Scientist: The target is zinc finger and BTB domain-containing protein 20 from Clupeocephala, possibly just one domain of it: MTERIHNINLHNFSNSVLETLNEQRNRGHFCDVTVRIHGSMLRAHRCVLAAGSPFFQDKLLLGYSDIEIPSVVSVQSIQKLIDFMYSGILRVSQSEALQILTAASILQIKTVIDECTRIVSQNVGLAGPGGFPVIPGDSGQETPRGTPESGTSGPSSDCRVGLHPS

The starting binder is: QSEEEVLAEQIKEAQKKVQKEIDDGDFDPETKAVILYLLDFLIEILDEIGGFDDLKEQAEELMERVKRQ

Predicted structure:
Amino acid sequence: MTERIHNINLHNFSNSVLETLNEQRNRGHFCDVTVRIHGSMLRAHRCVLAAGSPFFQDKLLLGYSDIEIPSVVSVQSIQKLIDFMYSGILRVSQSEALQILTAASILQIKTVIDECTRIVSQNVGLAGPGGFPVIPGDSGQETPRGTPESGTSGPSSDCRVGLHPS
Amino acid sequence: QSEEEVLAEQIKEAQKKVQKEIDDGDFDPETKAVILYLLDFLIEILDEIGGFDDLKEQAEELMERVKRQ
């Protein structure tokens, strides 16, 4: 034990790399995949799309570099999700939630699917005084693995979904 | 505008896009599975809020048409 190991840690390193990749995307540099939606074309980096979306990962592993998105997905929603894959920030209003849910379901982005499902369900799935009946024997409503009731899983109408490991 | 009316507008838009996808006749198995899941979710929502029977019936009809693709 005669040597010391020195750690060099960069603050927000992953974010800084993705920010640089996003600047390169905006300039069209090093883009190696085309995403087609409603006759529009979006250029991006295959490594970013594959990391952020199982749908893209599967298509890209099969050798496609020109990927068509089903027309059930709006251009706005696919753009937001691609931006999200670079920034890790997604802001979803109530009026956008179903549209984003549709796109996330096609792209198989589980975290976004879960959060948008919650946003859409807010209008109908209220617990407590104005909501659905409480099941008798209420011990079945709390999961032993989850944190208790507190609004930990959807505190607002906004959906904030990170690309950090969950 | 109420949150239920906003949601119903979103559902109408989603069903319109599904209708167009059916009319275009270009379904792959993955897209079909997602659309069936989406329509089932829309039906559940419409059941919960009530008062949108026409929209629910349309979703059910679309679901049958998608299954036959």

Colleague: Every structure and every effect on binding we discuss is computed rather than measured.

Scientist: Do the binder replacements Y37R and I45L weaken the interaction?

Colleague: No, it is predicted to tighten. On the binder's second helix, Ile45 only grazes target Val120 and Val124, whereas Leu45 settles against Val120. Arg37 brushes target Ser105 and Pro136, where tyrosine had no lasting contact. Leucine's shape may suit that hydrophobic patch better, though either replacement could contribute. This mutant becomes the parent sequence, the one we build on and compare against.

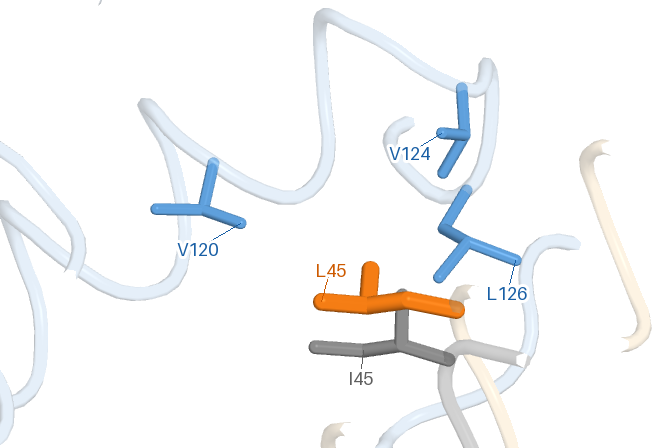
I45L beside target Val120, Val124 and Leu126, with the old side chain gray, the new one orange and target residues blue. In every panel, a dashed line is a polar contact in that particular model; the text goes by what most predictions agree on, which may be fewer bonds.

Scientist: True or false: the mutant with Q10Y, E21L and T31V binds about as well as the parent sequence.

Colleague: False; it is predicted to bind far worse, with no reliable placement on the target. In the parent sequence, first-helix Gln10 hydrogen-bonds to target Gln94's backbone, Glu21 hydrogen-bonds to the target's Ser71–Val72 loop, and second-helix Thr31 rests against target Pro70. All three become more hydrophobic, but I cannot say which does the damage.

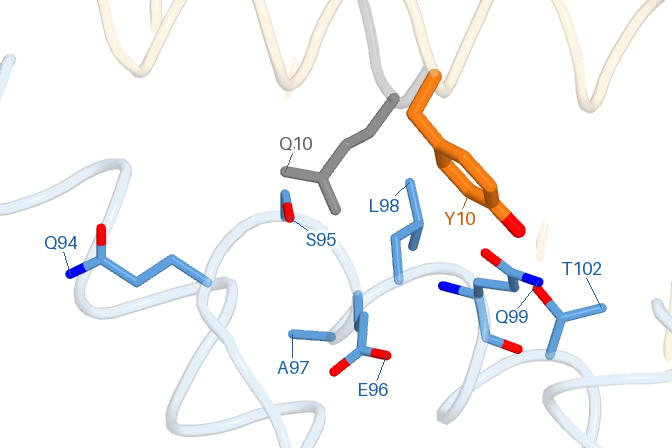
Q10Y with target residues including Gln94, Ser95 and Leu98.

Scientist: Is Q10F with E21D and A33L an upgrade?

Colleague: No, a large predicted downgrade, and the binder moves. Phe10 keeps target Leu98 but loses Ser95 and the bond to Gln94, which its ring cannot make. The shorter Asp21 still bonds to target Ser71 but loses the loop's backbone. Leu33, like the alanine before it, stays off the target. The lost hydrogen bonds may contribute.

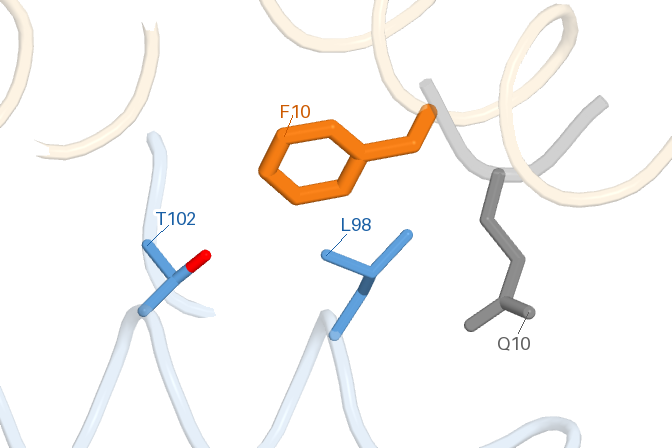
Q10F near target Leu98 and Thr102, with the old binder laid onto the new pose.

Scientist: Do A14L and E30F weaken the interaction?

Colleague: Yes, the prediction is weaker binding, in a different orientation. First-helix Ala14 grazes target Leu98, while Leu14 meets Thr102. Second-helix Glu30 has no stable partner, while Phe30 reaches target Phe55 and Lys59. The added bulk may favor a poorer overall fit, despite these new contacts.

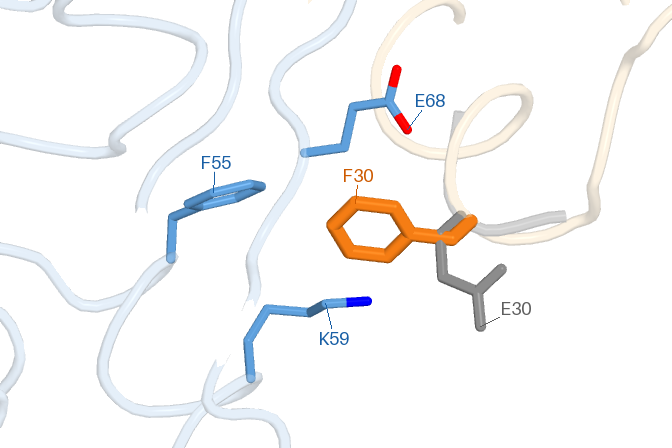
E30F near target Phe55, Lys59 and Glu68, with the old binder laid onto the new pose.

Scientist: True or false: E4H, V18F and E30H together leave binding about equal.

Colleague: False; the mutant is predicted to bind better and becomes the parent sequence. His30 lies against target Phe55 and Gln108 and hydrogen-bonds to Ile106's backbone, plausibly helped by a ring that is both flat and polar. On the first helix, Phe18 covers target Val72, which valine only skimmed, and His4 lightly touches target Asn123 and Val124, unlike glutamate. The gain comes even though binder Gln10 and Glu21 lose their bonds to the backbones of target Gln94 and Val72. The replacements share the credit.

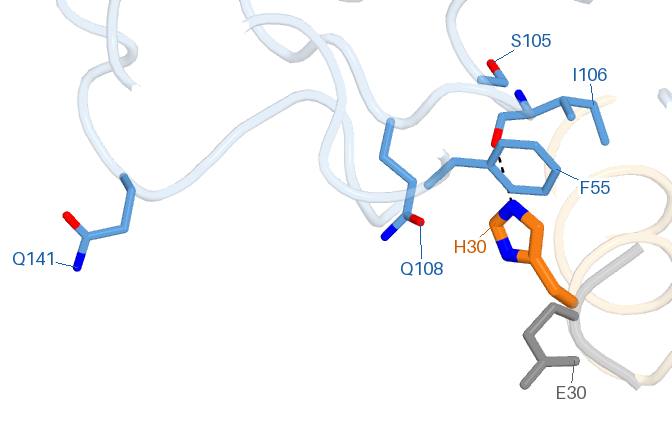
E30H with target residues including Phe55, Ile106 and Gln108.

Scientist: Is E21A with D40R an upgrade?

Colleague: No, a predicted sidegrade, so the parent sequence stays. Ala21 gives up glutamate's hydrogen bonds to target Ser71 and only skims the loop. Second-helix position 40 has no lasting contact with either side chain. Meanwhile, binder His4 and Gln10 gain bonds to the backbones of target Asn123 and Gln94, which may compensate.

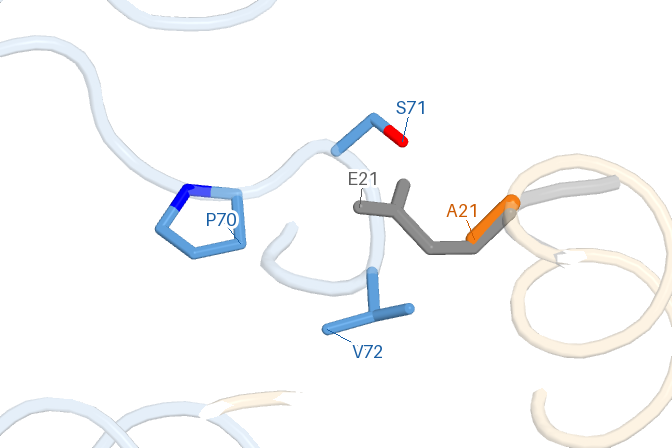
E21A beside target Pro70, Ser71 and Val72.

Scientist: Do I35M and D40R weaken the interaction?

Colleague: No, it is predicted to be essentially unaffected. Second-helix Met35 sits against target Val72 just as isoleucine does, so either hydrophobic side chain seems to serve. Arg40 again finds no partner. We keep the parent sequence.

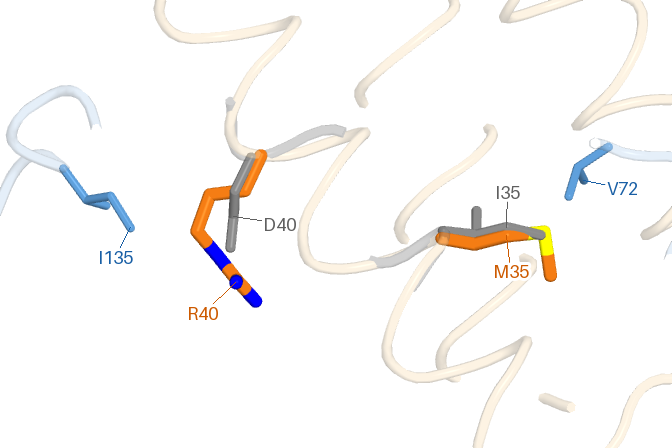
I35M and D40R with target Val72 and Ile135.

Scientist: True or false: the mutant with Q10N, H30N and F41S binds about as well as the parent sequence.

Colleague: False; predicted binding is far worse, and no convincing complex emerges. The replacements shorten Gln10 beside target Ser95, remove His30's ring from target Phe55, and take second-helix Phe41 away from target Leu101, Thr117 and Val120. A small polar serine could hardly cover that largely hydrophobic patch, though its effect is not isolated.

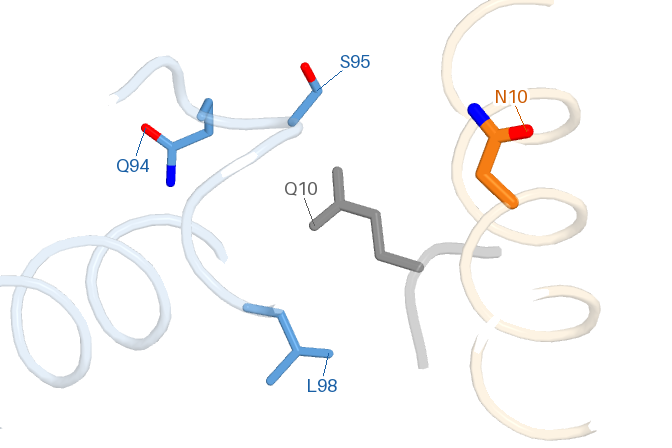
Q10N near target Gln94, Ser95 and Leu98, with the mutant laid onto the earlier design's pose.

Scientist: Is D40R with E44M an upgrade?

Colleague: No, the prediction makes it a sidegrade, and we leave it behind. Neither second-helix position engages the target consistently, before or after, which probably explains why removing their negative charges matters so little.

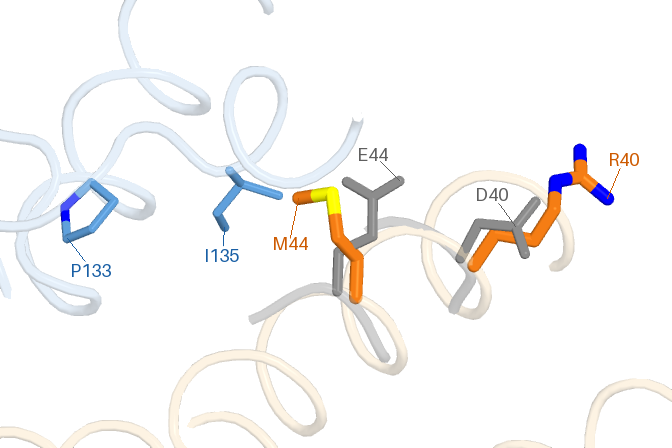
E44M and D40R with target Pro133 and Ile135.

Scientist: Do A14Q, D40R and K56L weaken the interaction?

Colleague: No, computed binding is essentially unchanged. Gln14 keeps alanine's contact with target Leu98 and adds hydrogen bonds to Thr102 and the backbone of Val72. Position 40 and third-helix position 56 stay off the target. Burying a polar amide may cost about what its bonds repay. The parent sequence stands.

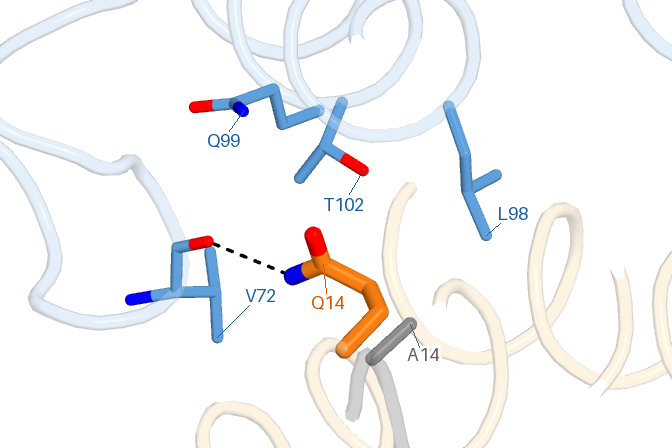
A14Q among target Val72, Leu98, Gln99 and Thr102.

Scientist: True or false: E3L, E44Q and L45I together leave binding about equal.

Colleague: True, about equal in the prediction, so none is kept. Leu3 loses glutamate's faint touch on target Asn123, Gln44 newly grazes target Val134, and Ile45 meets target Val124 as leucine now does. Restoring isoleucine has no evident cost in this company, which cautions against crediting the earlier gain to I45L alone.

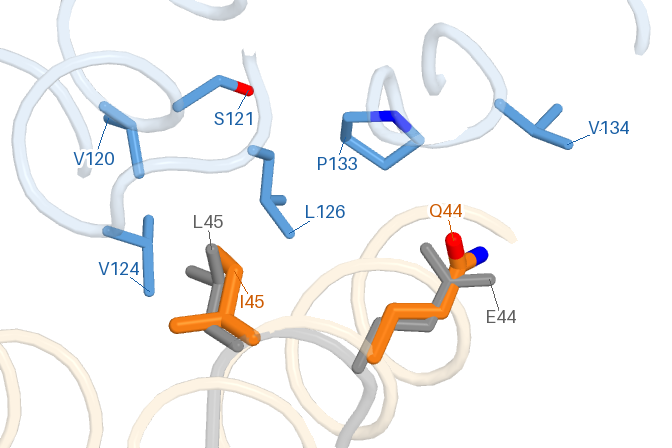
L45I and E44Q with target residues including Val120, Val124 and Val134.

Scientist: Is L7I with L38I and F41L an upgrade?

Colleague: No, a predicted downgrade. First-helix Ile7 makes closer contact than leucine, against target Asn123 and Val124. But on the second helix, Ile38 keeps target Leu101 while losing Thr102, and Leu41 only brushes Leu101 and Val120, losing Thr117. I infer that this central surface needs the right size and shape as well as hydrophobicity.

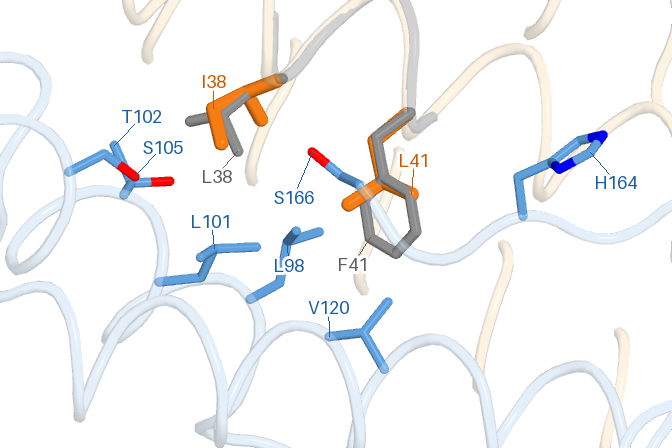
F41L and L38I near target Leu101, Thr102 and Val120, with the old binder laid onto the new pose.

Scientist: Do L7F, F18L and E21R weaken the interaction?

Colleague: Yes, predicted binding falls sharply. Phe7 gains firmer contact with target Val120 and Val124, but Leu18 only skims target Val72, and binder Lys17 loses that residue. Arg21 still bonds to target Ser71, though no longer to its backbone. A poorer fit around this loop may be responsible, but the contacts hardly explain so large a drop.

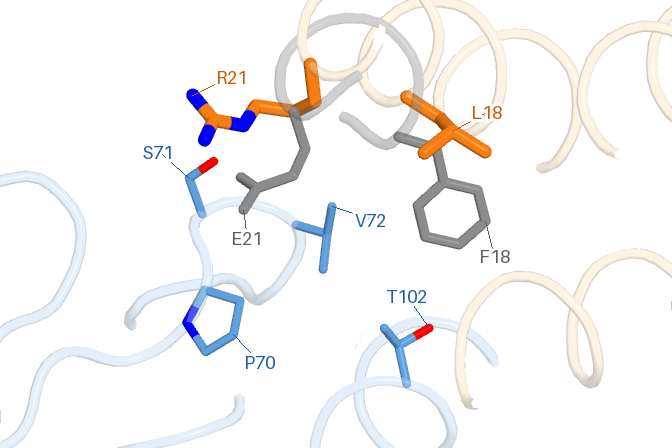
E21R and F18L with target Pro70, Ser71, Val72 and Thr102.

Scientist: True or false: the mutant with L38P and E44H binds about as well as the parent sequence.

Colleague: False; it is expected to bind far worse. Pro38 trades leucine's contacts with target Leu101 and Thr102 for Ile106. The binder shifts, and its Glu21 lets go of target Ser71. Position 44 stays uninvolved. Proline is the likely cause, since it lacks the backbone hydrogen a helix needs and cannot reach as far as leucine.

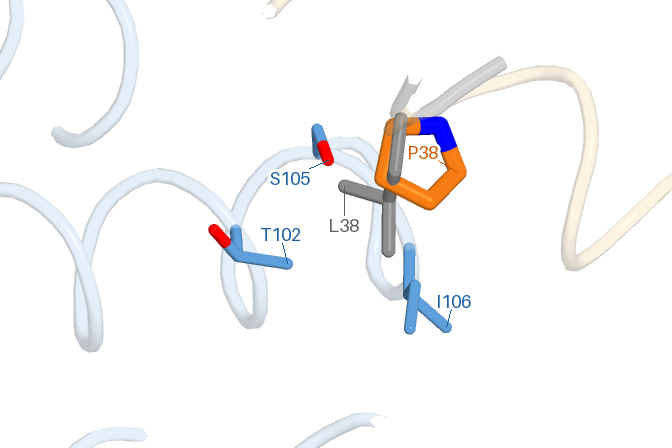
L38P near target Thr102, Ser105 and Ile106, with the old binder laid onto the new pose.

Scientist: Is V6I with E44M an upgrade?

Colleague: No, it is modelled as a sidegrade and is not kept. Neither first-helix position 6 nor position 44 holds a contact in the parent sequence or the mutant, so the extra hydrophobic surface apparently goes unused.

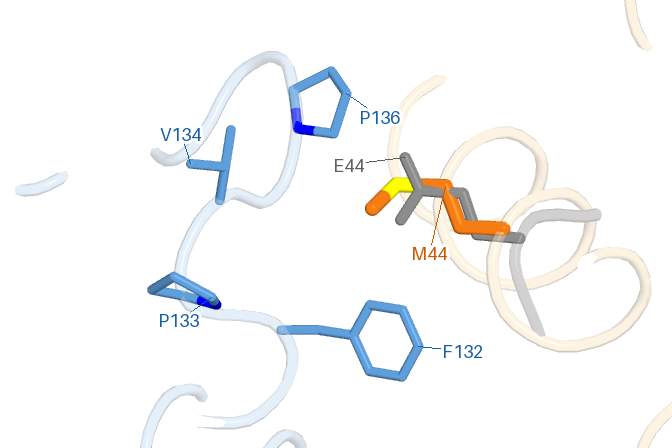
E44M with target Phe132, Pro133, Val134 and Pro136.

Scientist: Do E21S, R37K and L42K weaken the interaction?

Colleague: Yes, they are predicted to weaken it. Ser21 keeps target Val72 but loses the bonds to Ser71. Lys37 meets target Ile135, where arginine now has no regular partner. Second-helix Lys42 only grazes target Leu98, which leucine sits snugly against. Since alanine was tolerated at 21, I suspect the charge placed beside that hydrophobic residue.

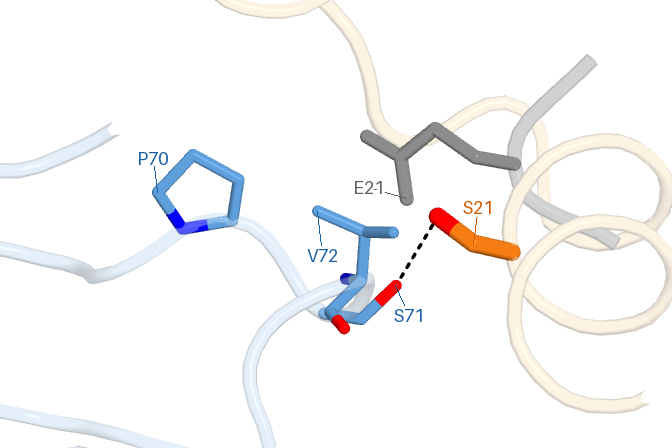
E21S beside target Pro70, Ser71 and Val72.

Scientist: True or false: H4F, E21L and L38A together leave binding about equal.

Colleague: False; computed binding is far worse, with no dependable docking position. Phe4 replaces a histidine that scarcely touches the target, Leu21 cannot hydrogen-bond to target Ser71, and Ala38 is probably too short to cover target Leu101 and Thr102. Both mutants carrying E21L fare badly, but neither tests it alone.

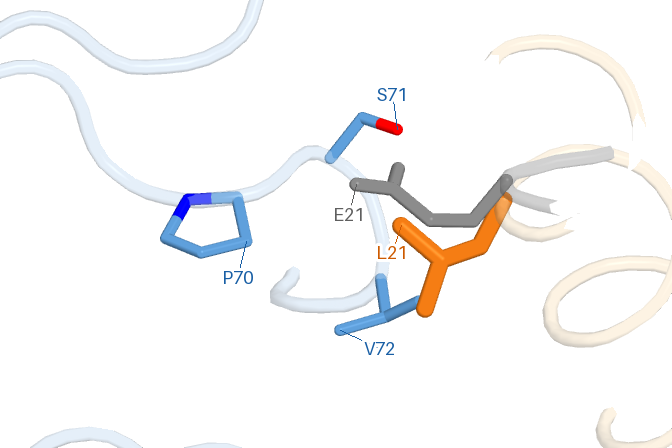
E21L near target Pro70, Ser71 and Val72, with the mutant laid onto the earlier design's pose.

Scientist: Is E21A with E48K an upgrade?

Colleague: No, a predicted sidegrade. Ala21 again loses the bonds to target Ser71, while binder His4 and Gln10 gain backbone partners. Second-helix Lys48 keeps target Val124 but loses Leu126. Reversing the charge seems tolerable, perhaps because the contact relies on the side chain's carbon stem.

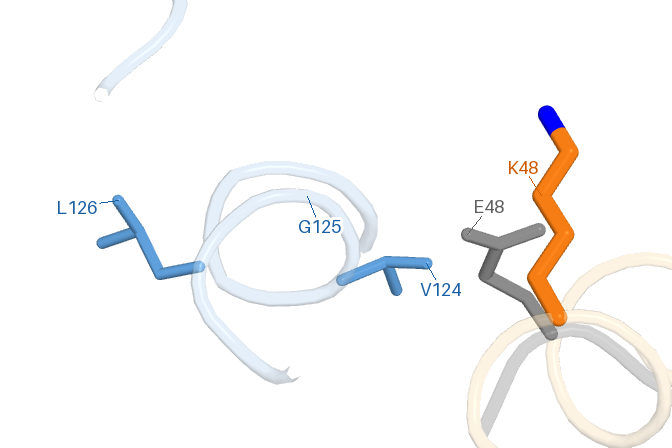
E48K beside target Val124, Gly125 and Leu126.

Scientist: Which design comes out best overall?

Colleague: The parent sequence we still hold, carrying E4H, V18F, E30H, Y37R and I45L. It has a confidently modelled interface and is predicted to bind better than the start: QSEHEVLAEQIKEAQKKFQKEIDDGDFDPHTKAVILRLLDFLIELLDEIGGFDDLKEQAEELMERVKRQ

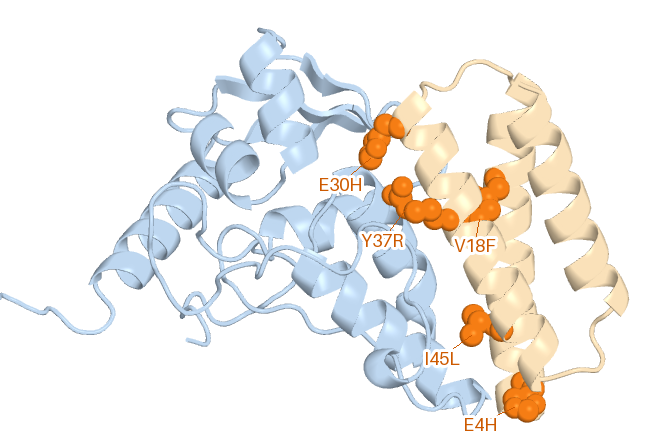
The whole final complex, with the target pale blue, the binder pale orange and side chains that differ from the start as orange spheres.

Scientist: What does this target want from a binder?

Colleague: The predictions favor a well-fitted hydrophobic face on the binder's second helix: Leu38 against target Leu101 and Thr102, aromatic Phe41 across Leu101, Thr117 and Val120, and Leu42 against Leu98. Binder Val34 covers target Ser105 and Ile106, while Leu45 or Ile45, with Ile49, covers target Val124.

Around that core, they favor Phe18 and a hydrophobic residue at 35 against target Val72, and a polar ring, His30, near target Phe55 and Ile106. Binder Gln10 is worth keeping, since every mutant replacing it does much worse. Glu21 bonds to target Ser71, though alanine can stand in. Binder positions 40 and 44 appear permissive.

They disfavor shrinking or reshaping binder residues 38 and 41, proline within that helix, a charge at 42, and leucine or arginine at 21. Each of these appears alongside other replacements, so the individual assignments remain inferences.